# Sequence changes in a nanobody against ribosomal protein bS20

A helical arginine stood out in the modelled binding site on the target, small ribosomal subunit protein bS20 from Bacillota. It met the starting nanobody (VHH) through salt bridges, packing and a hydrogen bond at once.

Target sequence: MANIKSAKKRIKTIDKKTARNLRVKNHVSEAEKAFLAAVNTGDVAEAEQAFKAAEKKLMQAAAKGTYHKNTVSRTVSRLAKRLNSLKENN

Starting nanobody: DVQLVESGGGLVQPGGSLRLSCVASGFVFDLYDMGWVRQAPGKGLEWVSEIYDDGTAYYADSVKGRFAISRDNAKNTLYLQMNRLKPEDTAVYYCARGELREGYVDYAGQGTQVTVSS

Folding the sequences together gives this model.
């Protein structure tokens, strides 16, 4: 794990890894948007399925080093809060 | 696609103030921590501030007490209020998403120039 100075150097020198990371980031983004769409429709069952898919993609991104583990942990927690709010209002 | 668009930079005298804005699109803004990093001429990136989805904020020692980060999740907008500006604050300021204190930048904007000079 690198500090801010090392992170800049890492970002500049890993263009090939950056392209692979973009695919992983795009898959996470697609899953998060699908979850949001499901929440907006009010369909609890669809939202639960989309949450599980988004959680899986986020955990995969952490395992690949594309996202920091803390980013993933907090993001999954925030998705869960939205899902719980949907369940409580239905 | 993710976009982070900074604005509000400029030339200001020492002791002055500026407010930076960053409009985010292409991701679910309130799921992610946001922050600011800066790059002074000839220097590497330096973390400035980070803010959680709920407004909990963190600052580098060099700006603590002078800068205030905030966010408006309804407008997908991140802010940095910079007060009592010093020449050493001169840098390009980047809006960023990531685990910034740990050196992870997921996305960054194009940057906005802040110049503090007489």
């Amino acid at each position: 794990m690198a500090n801010i100075k090392s992170a800049k150097k890492r970002i500049k020198t890993i263009d090939k890894k950056t392209a692979r990371n973009l695919r992983v980031k795009n898959h996470v983004s697609e899953a998060e948007k699908a979850f949001l769409a499901a929440v907006n429709t009010g369909d609890v069952a669809e939202a639960e399925q989309a949450f599980k898919a988004a959680e899986k993609k986020l955990m995969q991104a952490a395992a690949k080093g594309t996202y920091h583990k803390n980013t993933v942990s907090r993001t999954v927690s925030r998705l869960a809060k939205r899902l719980n709010s949907l369940k409580e209002n239905n | 696609d993710v976009q982070l668009v900074e604005s509000g930079g400029g030339l200001v005298q020492p002791g002055g103030s500026l407010r930076l804005s960053c409009v985010a699109s292409g991701f679910v803004f309130d799921l992610y921590d946001m922050g600011w990093v800066r790059q002074a001429p000839g220097k590497g990136l330096e973390w400035v501030s980070e803010i959680y989805d709920d407004g909990t904020a963190y600052y580098a020692d060099s700006v603590k007490g002078r800068f205030a980060i905030s966010r408006d999740n309804a407008k997908n907008t991140l802010y940095l209020q910079m007060n009592r500006l010093k020449p050493e604050d001169t840098a390009v300021y980047y809006c960023a998403r990531g685990e910034l204190r740990e050196g992870y930048v997921d996305y960054a904007g194009q940057g906005t120039q802040v110049t503090v000079s007489s």

With each chain numbered sequentially, this arginine was target Arg78. Together with Arg74 and Arg82, it formed a basic patch facing binder Asp30, Asp33, Asp53 and Glu99. Binder Leu31 and Tyr32 lay against the target's helices, while the nanobody's third hypervariable loop (CDR3) met a target loop containing Tyr67 and His68. All structures and outcomes here came from computational prediction, not measurement.

## Trial 1: Leu31Ser

Binder Leu31, which packed against target Glu32, Arg78 and Leu79 and made a backbone hydrogen bond to Arg78, was changed to serine. The change was predicted to be very harmful, so the starting design remained the template, the best design so far. The variant could not be placed confidently on the target. A small polar side chain probably could not fill the space that leucine occupied against the helices.

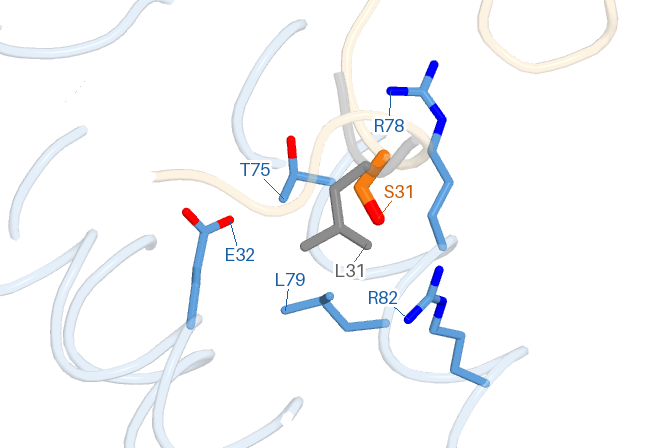
Leu31Ser near target Glu32, Arg78 and Leu79, with the old side chain in gray, the new one in orange and target residues in blue. Dashes in these pictures mark polar contacts in a single prediction; the discussion ignores those that don't recur across predictions.

## Trial 2: Asp33Trp

Tryptophan replaced binder Asp33, a salt-bridge partner of target Arg74 and Arg78. This variant was predicted to bind far more weakly and was discarded. No reliable binding arrangement emerged. The likely causes were the loss of a negative charge beside the arginines and the difficulty of fitting a large ring there.

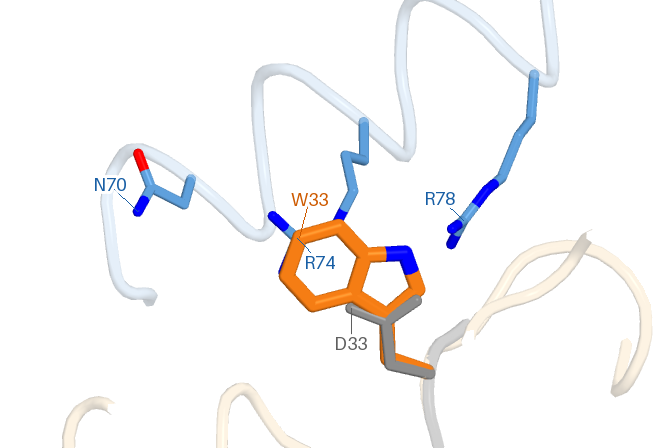
Asp33Trp laid onto the template's pose, with target Asn70, Arg74 and Arg78.

## Trial 3: Glu102Asp + Asp106Leu

Binder Glu102, which only grazed target Met1, Ala2 and His68, became aspartate. Binder Asp106, which lay against target Tyr67 and made a backbone hydrogen bond to Lys25, became leucine. Together the changes were predicted to be very harmful, and neither was kept. The nanobody's placement became uncertain, and this trial alone could not separate the effect of shortening one acid from that of removing the other.

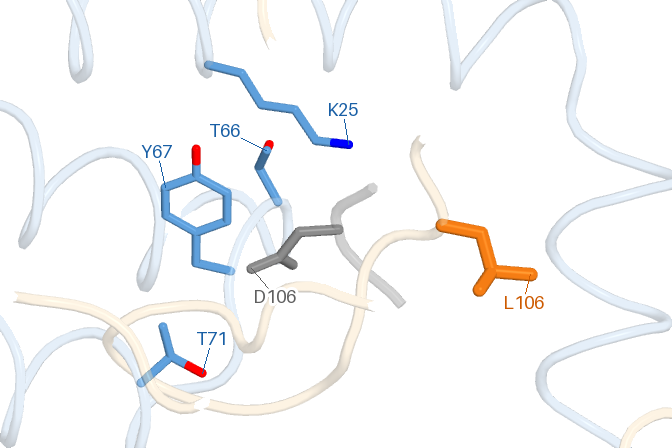
Asp106Leu laid onto the template's pose, with target Lys25, Thr66, Tyr67 and Thr71.

## Trial 4: Leu100Ile

Binder Leu100, which had no consistent contact with the target, was exchanged for isoleucine. The change was predicted to be harmless but brought no clear gain, so the template kept leucine. Isoleucine also found no lasting partner, which may explain why moving the side chain's branch point mattered so little.

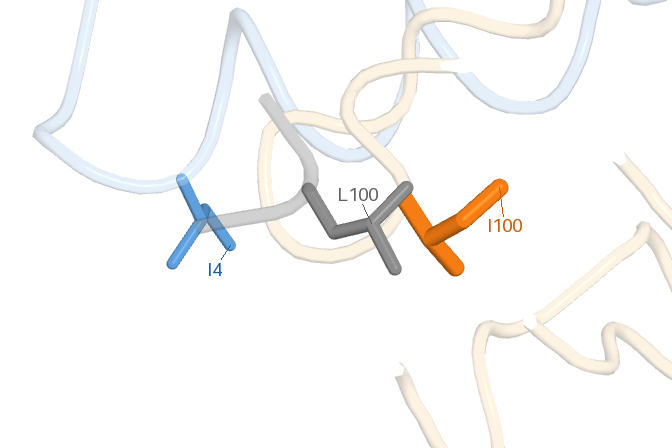
Leu100Ile, shown with target Ile4.

## Trial 5: Gly98Asn + Glu102Leu

Asparagine replaced binder Gly98, which brushed target Thr71, and leucine replaced binder Glu102, which brushed target Met1, Ala2 and His68. The resulting nanobody was predicted to bind much more weakly, and the template stood. No dependable model of the complex was obtained. A side chain at position 98 may have distorted CDR3, or the acid at 102 may have been missed, but neither change was tested alone.

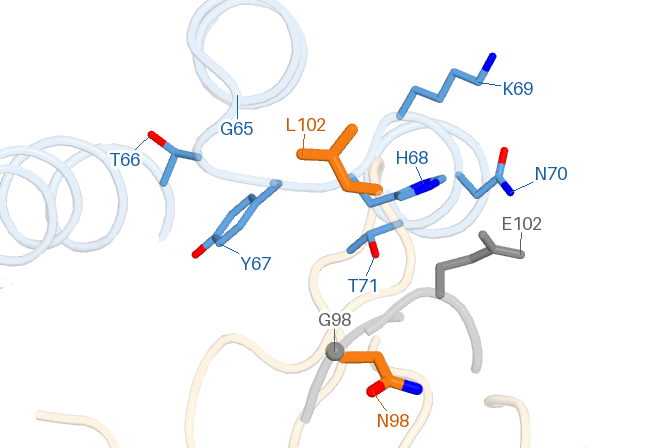
Gly98Asn + Glu102Leu laid onto the template's pose, with target residues Gly65 through Thr71.

## Trial 6: Tyr104Phe

Binder Tyr104, which rested on target His68, lost its hydroxyl group through a change to phenylalanine. This was predicted to be helpful, and the variant became the template. Phe104 packed against target Thr66 and Tyr67 as well as His68. With no polar tip to accommodate, the ring could plausibly settle more closely along the target loop.

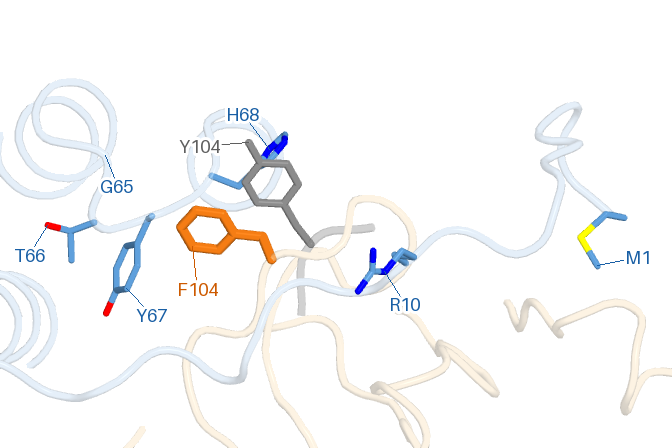
Tyr104Phe, shown with target Arg10, Thr66, Tyr67 and His68.

## Trial 7: Asp30Trp

Binder Asp30, which formed a salt bridge with target Arg82, was changed to tryptophan. The variant was predicted to bind far more weakly and was not retained. Trp30 packed against target Arg78 and Arg82, and binder Leu31 gained contact with target Thr75. The added packing apparently did not make up for the lost charge pair.

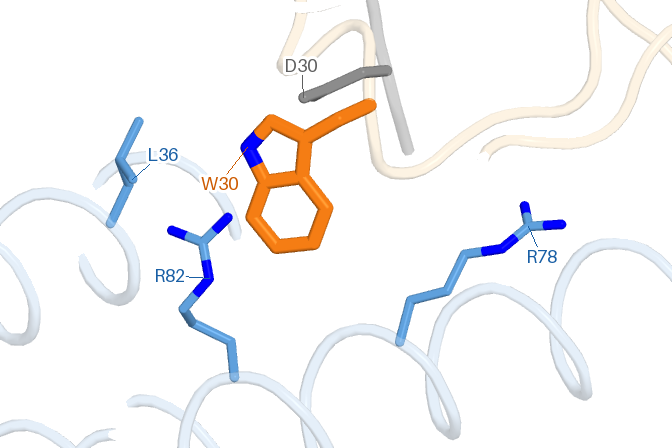
Asp30Trp, shown with target Leu36, Arg78 and Arg82.

## Trial 8: Val28Ile + Leu31Pro

Binder Val28, in contact with target Leu36, became isoleucine. Proline took the place of binder Leu31, which sat against target Glu32, Arg78 and Leu79 and had a backbone hydrogen bond to Arg78. The pair was predicted to be severely harmful and was dropped. The model offered no trustworthy placement. Proline may have both removed leucine's packing and strained the loop backbone, although a contribution from Val28Ile could not be excluded.

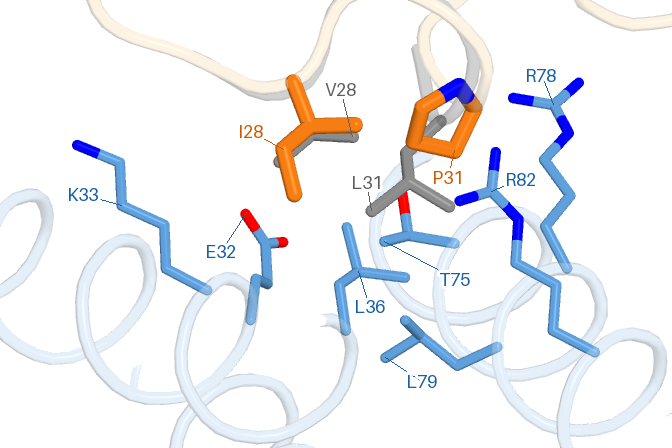
Val28Ile + Leu31Pro laid onto the template's pose, with target Glu32, Leu36, Arg78 and Leu79.

## Trial 9: Asp30Asn

Binder Asp30, the salt-bridge partner of target Arg82, was replaced by its neutral amide, asparagine. The change was predicted to be harmful, though less so than tryptophan, and aspartate stayed. Asn30 still reached Arg82, but through a hydrogen bond. Because the two side chains are almost the same shape, the result suggested that the charge itself mattered.

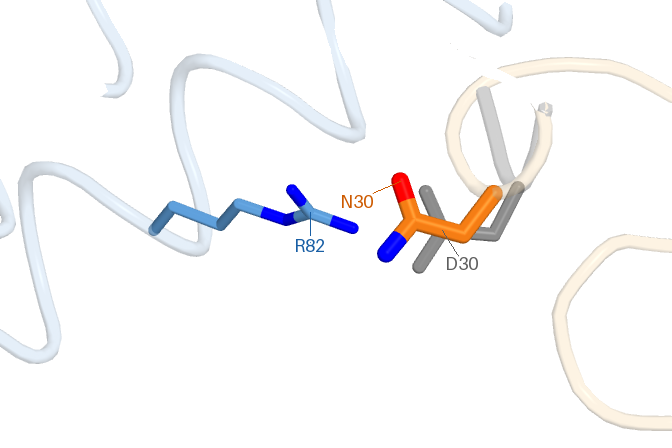
Asp30Asn, shown with target Arg82.

## Trial 10: Asp106Trp

Tryptophan was introduced at binder Asp106, which touched target Tyr67 and made a backbone hydrogen bond to Lys25. This nanobody was predicted to bind much more weakly, leaving the template unchanged. Its position on the target was unresolved. A backbone bond does not in principle need a particular side chain, so the likelier causes were the ring's bulk or the loss of an acid near a basic surface.

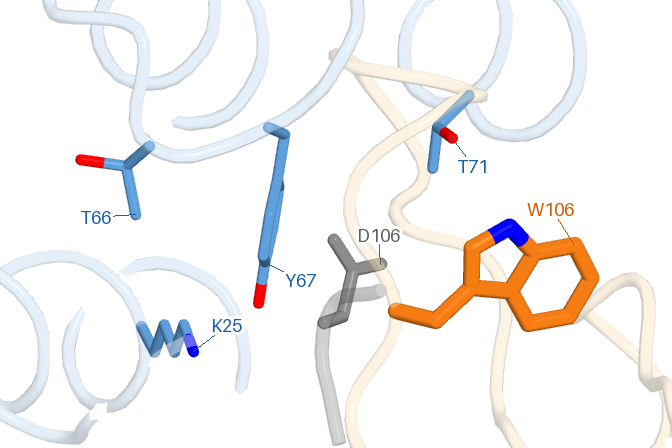
Asp106Trp laid onto the template's pose, with target Lys25, Thr66, Tyr67 and Thr71.

## Trial 11: Glu99Asp + Asp106Phe

Binder Glu99, which packed against target His68 and Asn70 and formed a salt bridge with Arg74, was shortened to aspartate. Binder Asp106, beside target Lys25 and Tyr67, became phenylalanine. The combination was predicted to be very harmful and was set aside. It yielded no well-defined complex, like the other variants with a hydrophobic residue at 106. The shorter acid may also have fallen short of Arg74, but its share could not be isolated.

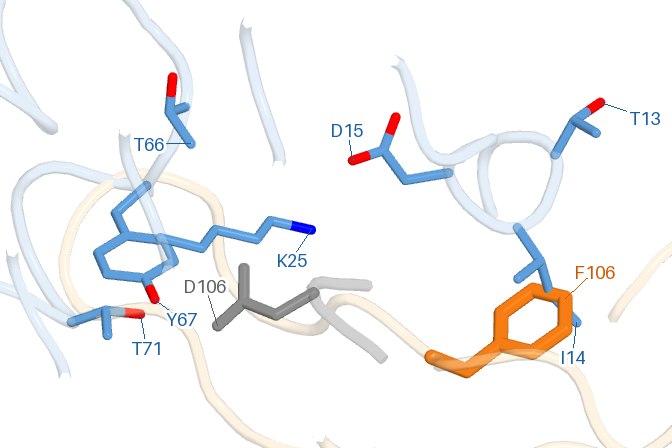
Asp106Phe laid onto the template's pose, with target Ile14, Lys25, Thr66 and Tyr67.

## Trial 12: Tyr58Lys

Lysine replaced binder Tyr58, a residue with no persistent target contact. The variant was predicted to bind more tightly and became the template, carrying Phe104 with it. Lys58 did not engage the target steadily either. Elsewhere, binder Glu102 gained a hydrogen bond to target His68, and binder Tyr52 lost its packing against target Arg74. The benefit may have been indirect, as contacts at position 58 did not explain it.

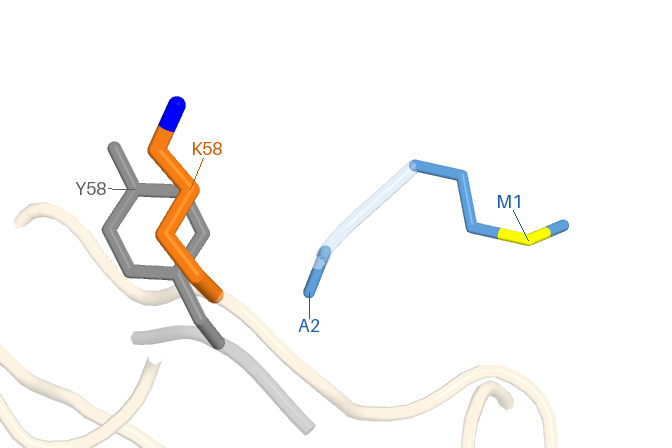
Tyr58Lys, shown with target Met1 and Ala2.

## Trial 13: Tyr52Gln

Binder Tyr52, by now in only glancing contact with target Arg78, was changed to glutamine. The change was predicted to be helpful and was carried forward. Gln52 touched Arg78 just as lightly, so the contacts gave no clear reason. A smaller, flexible polar residue may simply have been easier to accommodate at the edge of the charged patch.

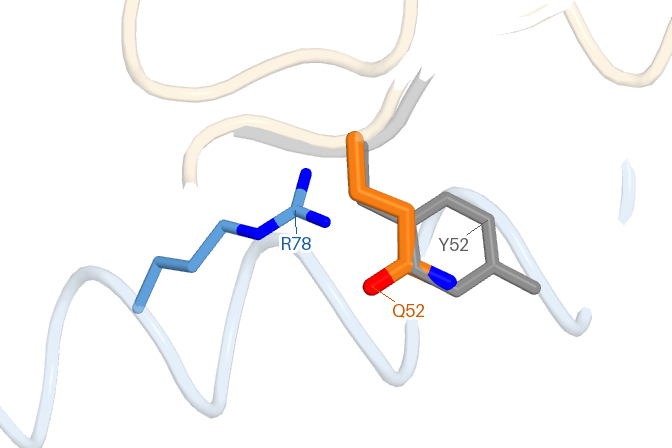
Tyr52Gln, shown with target Arg78.

## Trial 14: Glu99Met

Methionine was substituted for binder Glu99, which lay against target His68 and Asn70 and paired with the charge of Arg74. The nanobody was predicted to bind more weakly, so glutamate was retained. Met99 packed against the same target residues, but the salt bridge was gone and the nanobody shifted on the target. As at position 30, contact without charge appeared to be a poorer match for an arginine.

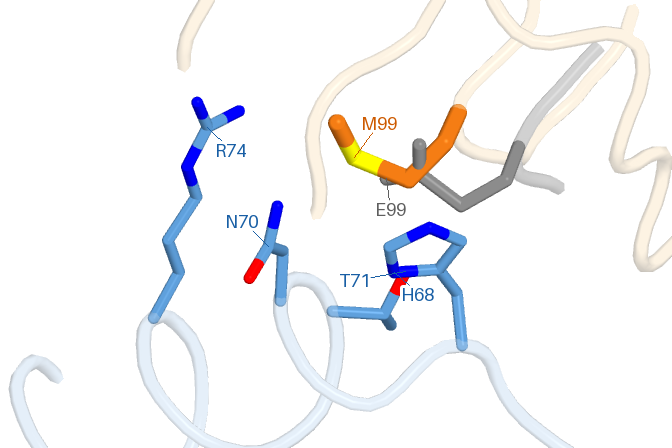
Glu99Met, shown with target His68, Asn70, Thr71 and Arg74.

## Trial 15: Phe104Pro

Binder Phe104, which in this template rested against target Arg10 and His68, became proline. This change was predicted to be strongly harmful and was rejected. Pro104 only skimmed target Gly65, and the nanobody moved. Binder Asp106 lost its contacts with target Lys25 and Tyr67, and binder Tyr32 parted from target Thr75. New contacts linked binder Asp1, Gly26 and Val28 to target Asn26, Ser29 and Glu32, respectively, but did not compensate. Losing the ring and constraining the backbone probably loosened CDR3 from the target loop.

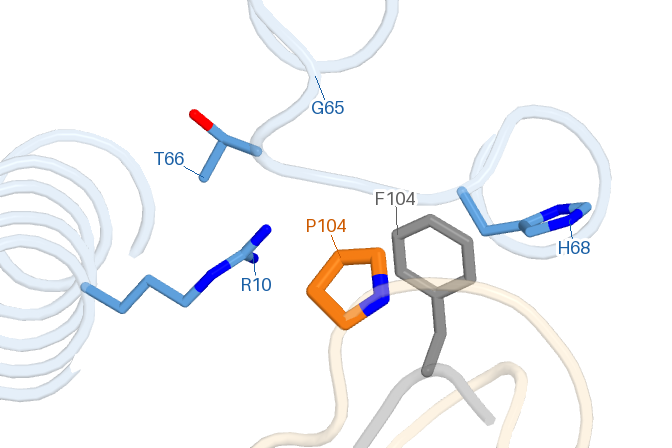
Phe104Pro, shown with target Arg10, Gly65, Thr66 and His68.

## Trial 16: Phe27Leu + Glu102Asp

Binder Phe27, which had no regular target partner, became leucine, while binder Glu102, then packed against target His68, became aspartate. The variant was predicted to bind more tightly, and both changes entered the template. Leu27 still lacked a steady contact, whereas Asp102 formed a hydrogen bond to His68. Binder Val28 traded target Leu36 for Glu32 and Lys33, and binder Leu31 lost contact with target Thr75.

Either the hydrogen bond or an adjustment of the loop around position 27 could have contributed. Since Asp102 was tolerated here, Asp106Leu was the likelier cause of the loss in trial 3, although the templates differed.

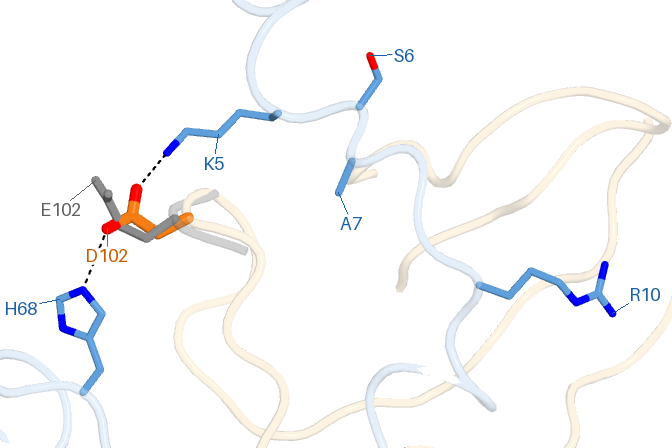
Glu102Asp, shown with target Lys5, Ser6, Ala7, Arg10 and His68.

## The final design and what the target favored

The best design, from trial 16, carried Phe27Leu + Tyr52Gln + Tyr58Lys + Glu102Asp + Tyr104Phe. It was predicted to bind far more tightly than the starting nanobody, and its interface was modelled with confidence.

Final nanobody: DVQLVESGGGLVQPGGSLRLSCVASGLVFDLYDMGWVRQAPGKGLEWVSEIQDDGTAKYADSVKGRFAISRDNAKNTLYLQMNRLKPEDTAVYYCARGELRDGFVDYAGQGTQVTVSS

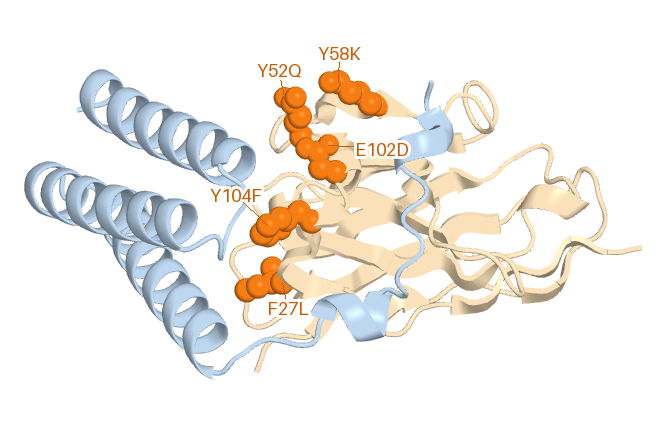
The whole final complex, with the target in pale blue, the binder in pale orange and side chains that differ from the start as orange spheres.

The predictions favored a binder that met the target's arginines with acids: Asp30 opposite Arg82, Asp33 opposite Arg74 and Arg78, and Glu99 opposite Arg74. They also favored leucine at binder position 31 against the helices, phenylalanine at 104 along the target's Thr66 to His68 loop, and aspartate at 106 beside target Lys25 and Tyr67. Binder Tyr32, Leu45, Asp53, Arg97 and Tyr107 also made contacts in the final model but were never varied.

Apart from Phe104, the predicted gains came at the margins of the interface, from polar, nonaromatic residues at binder positions 52 and 58 and from Leu27 together with Asp102. The changes to avoid, by these predictions, were removing the charges that faced the arginines, putting a large hydrophobic residue at 106, reducing Leu31 to a small polar residue, and placing proline at 104 or, probably, at 31.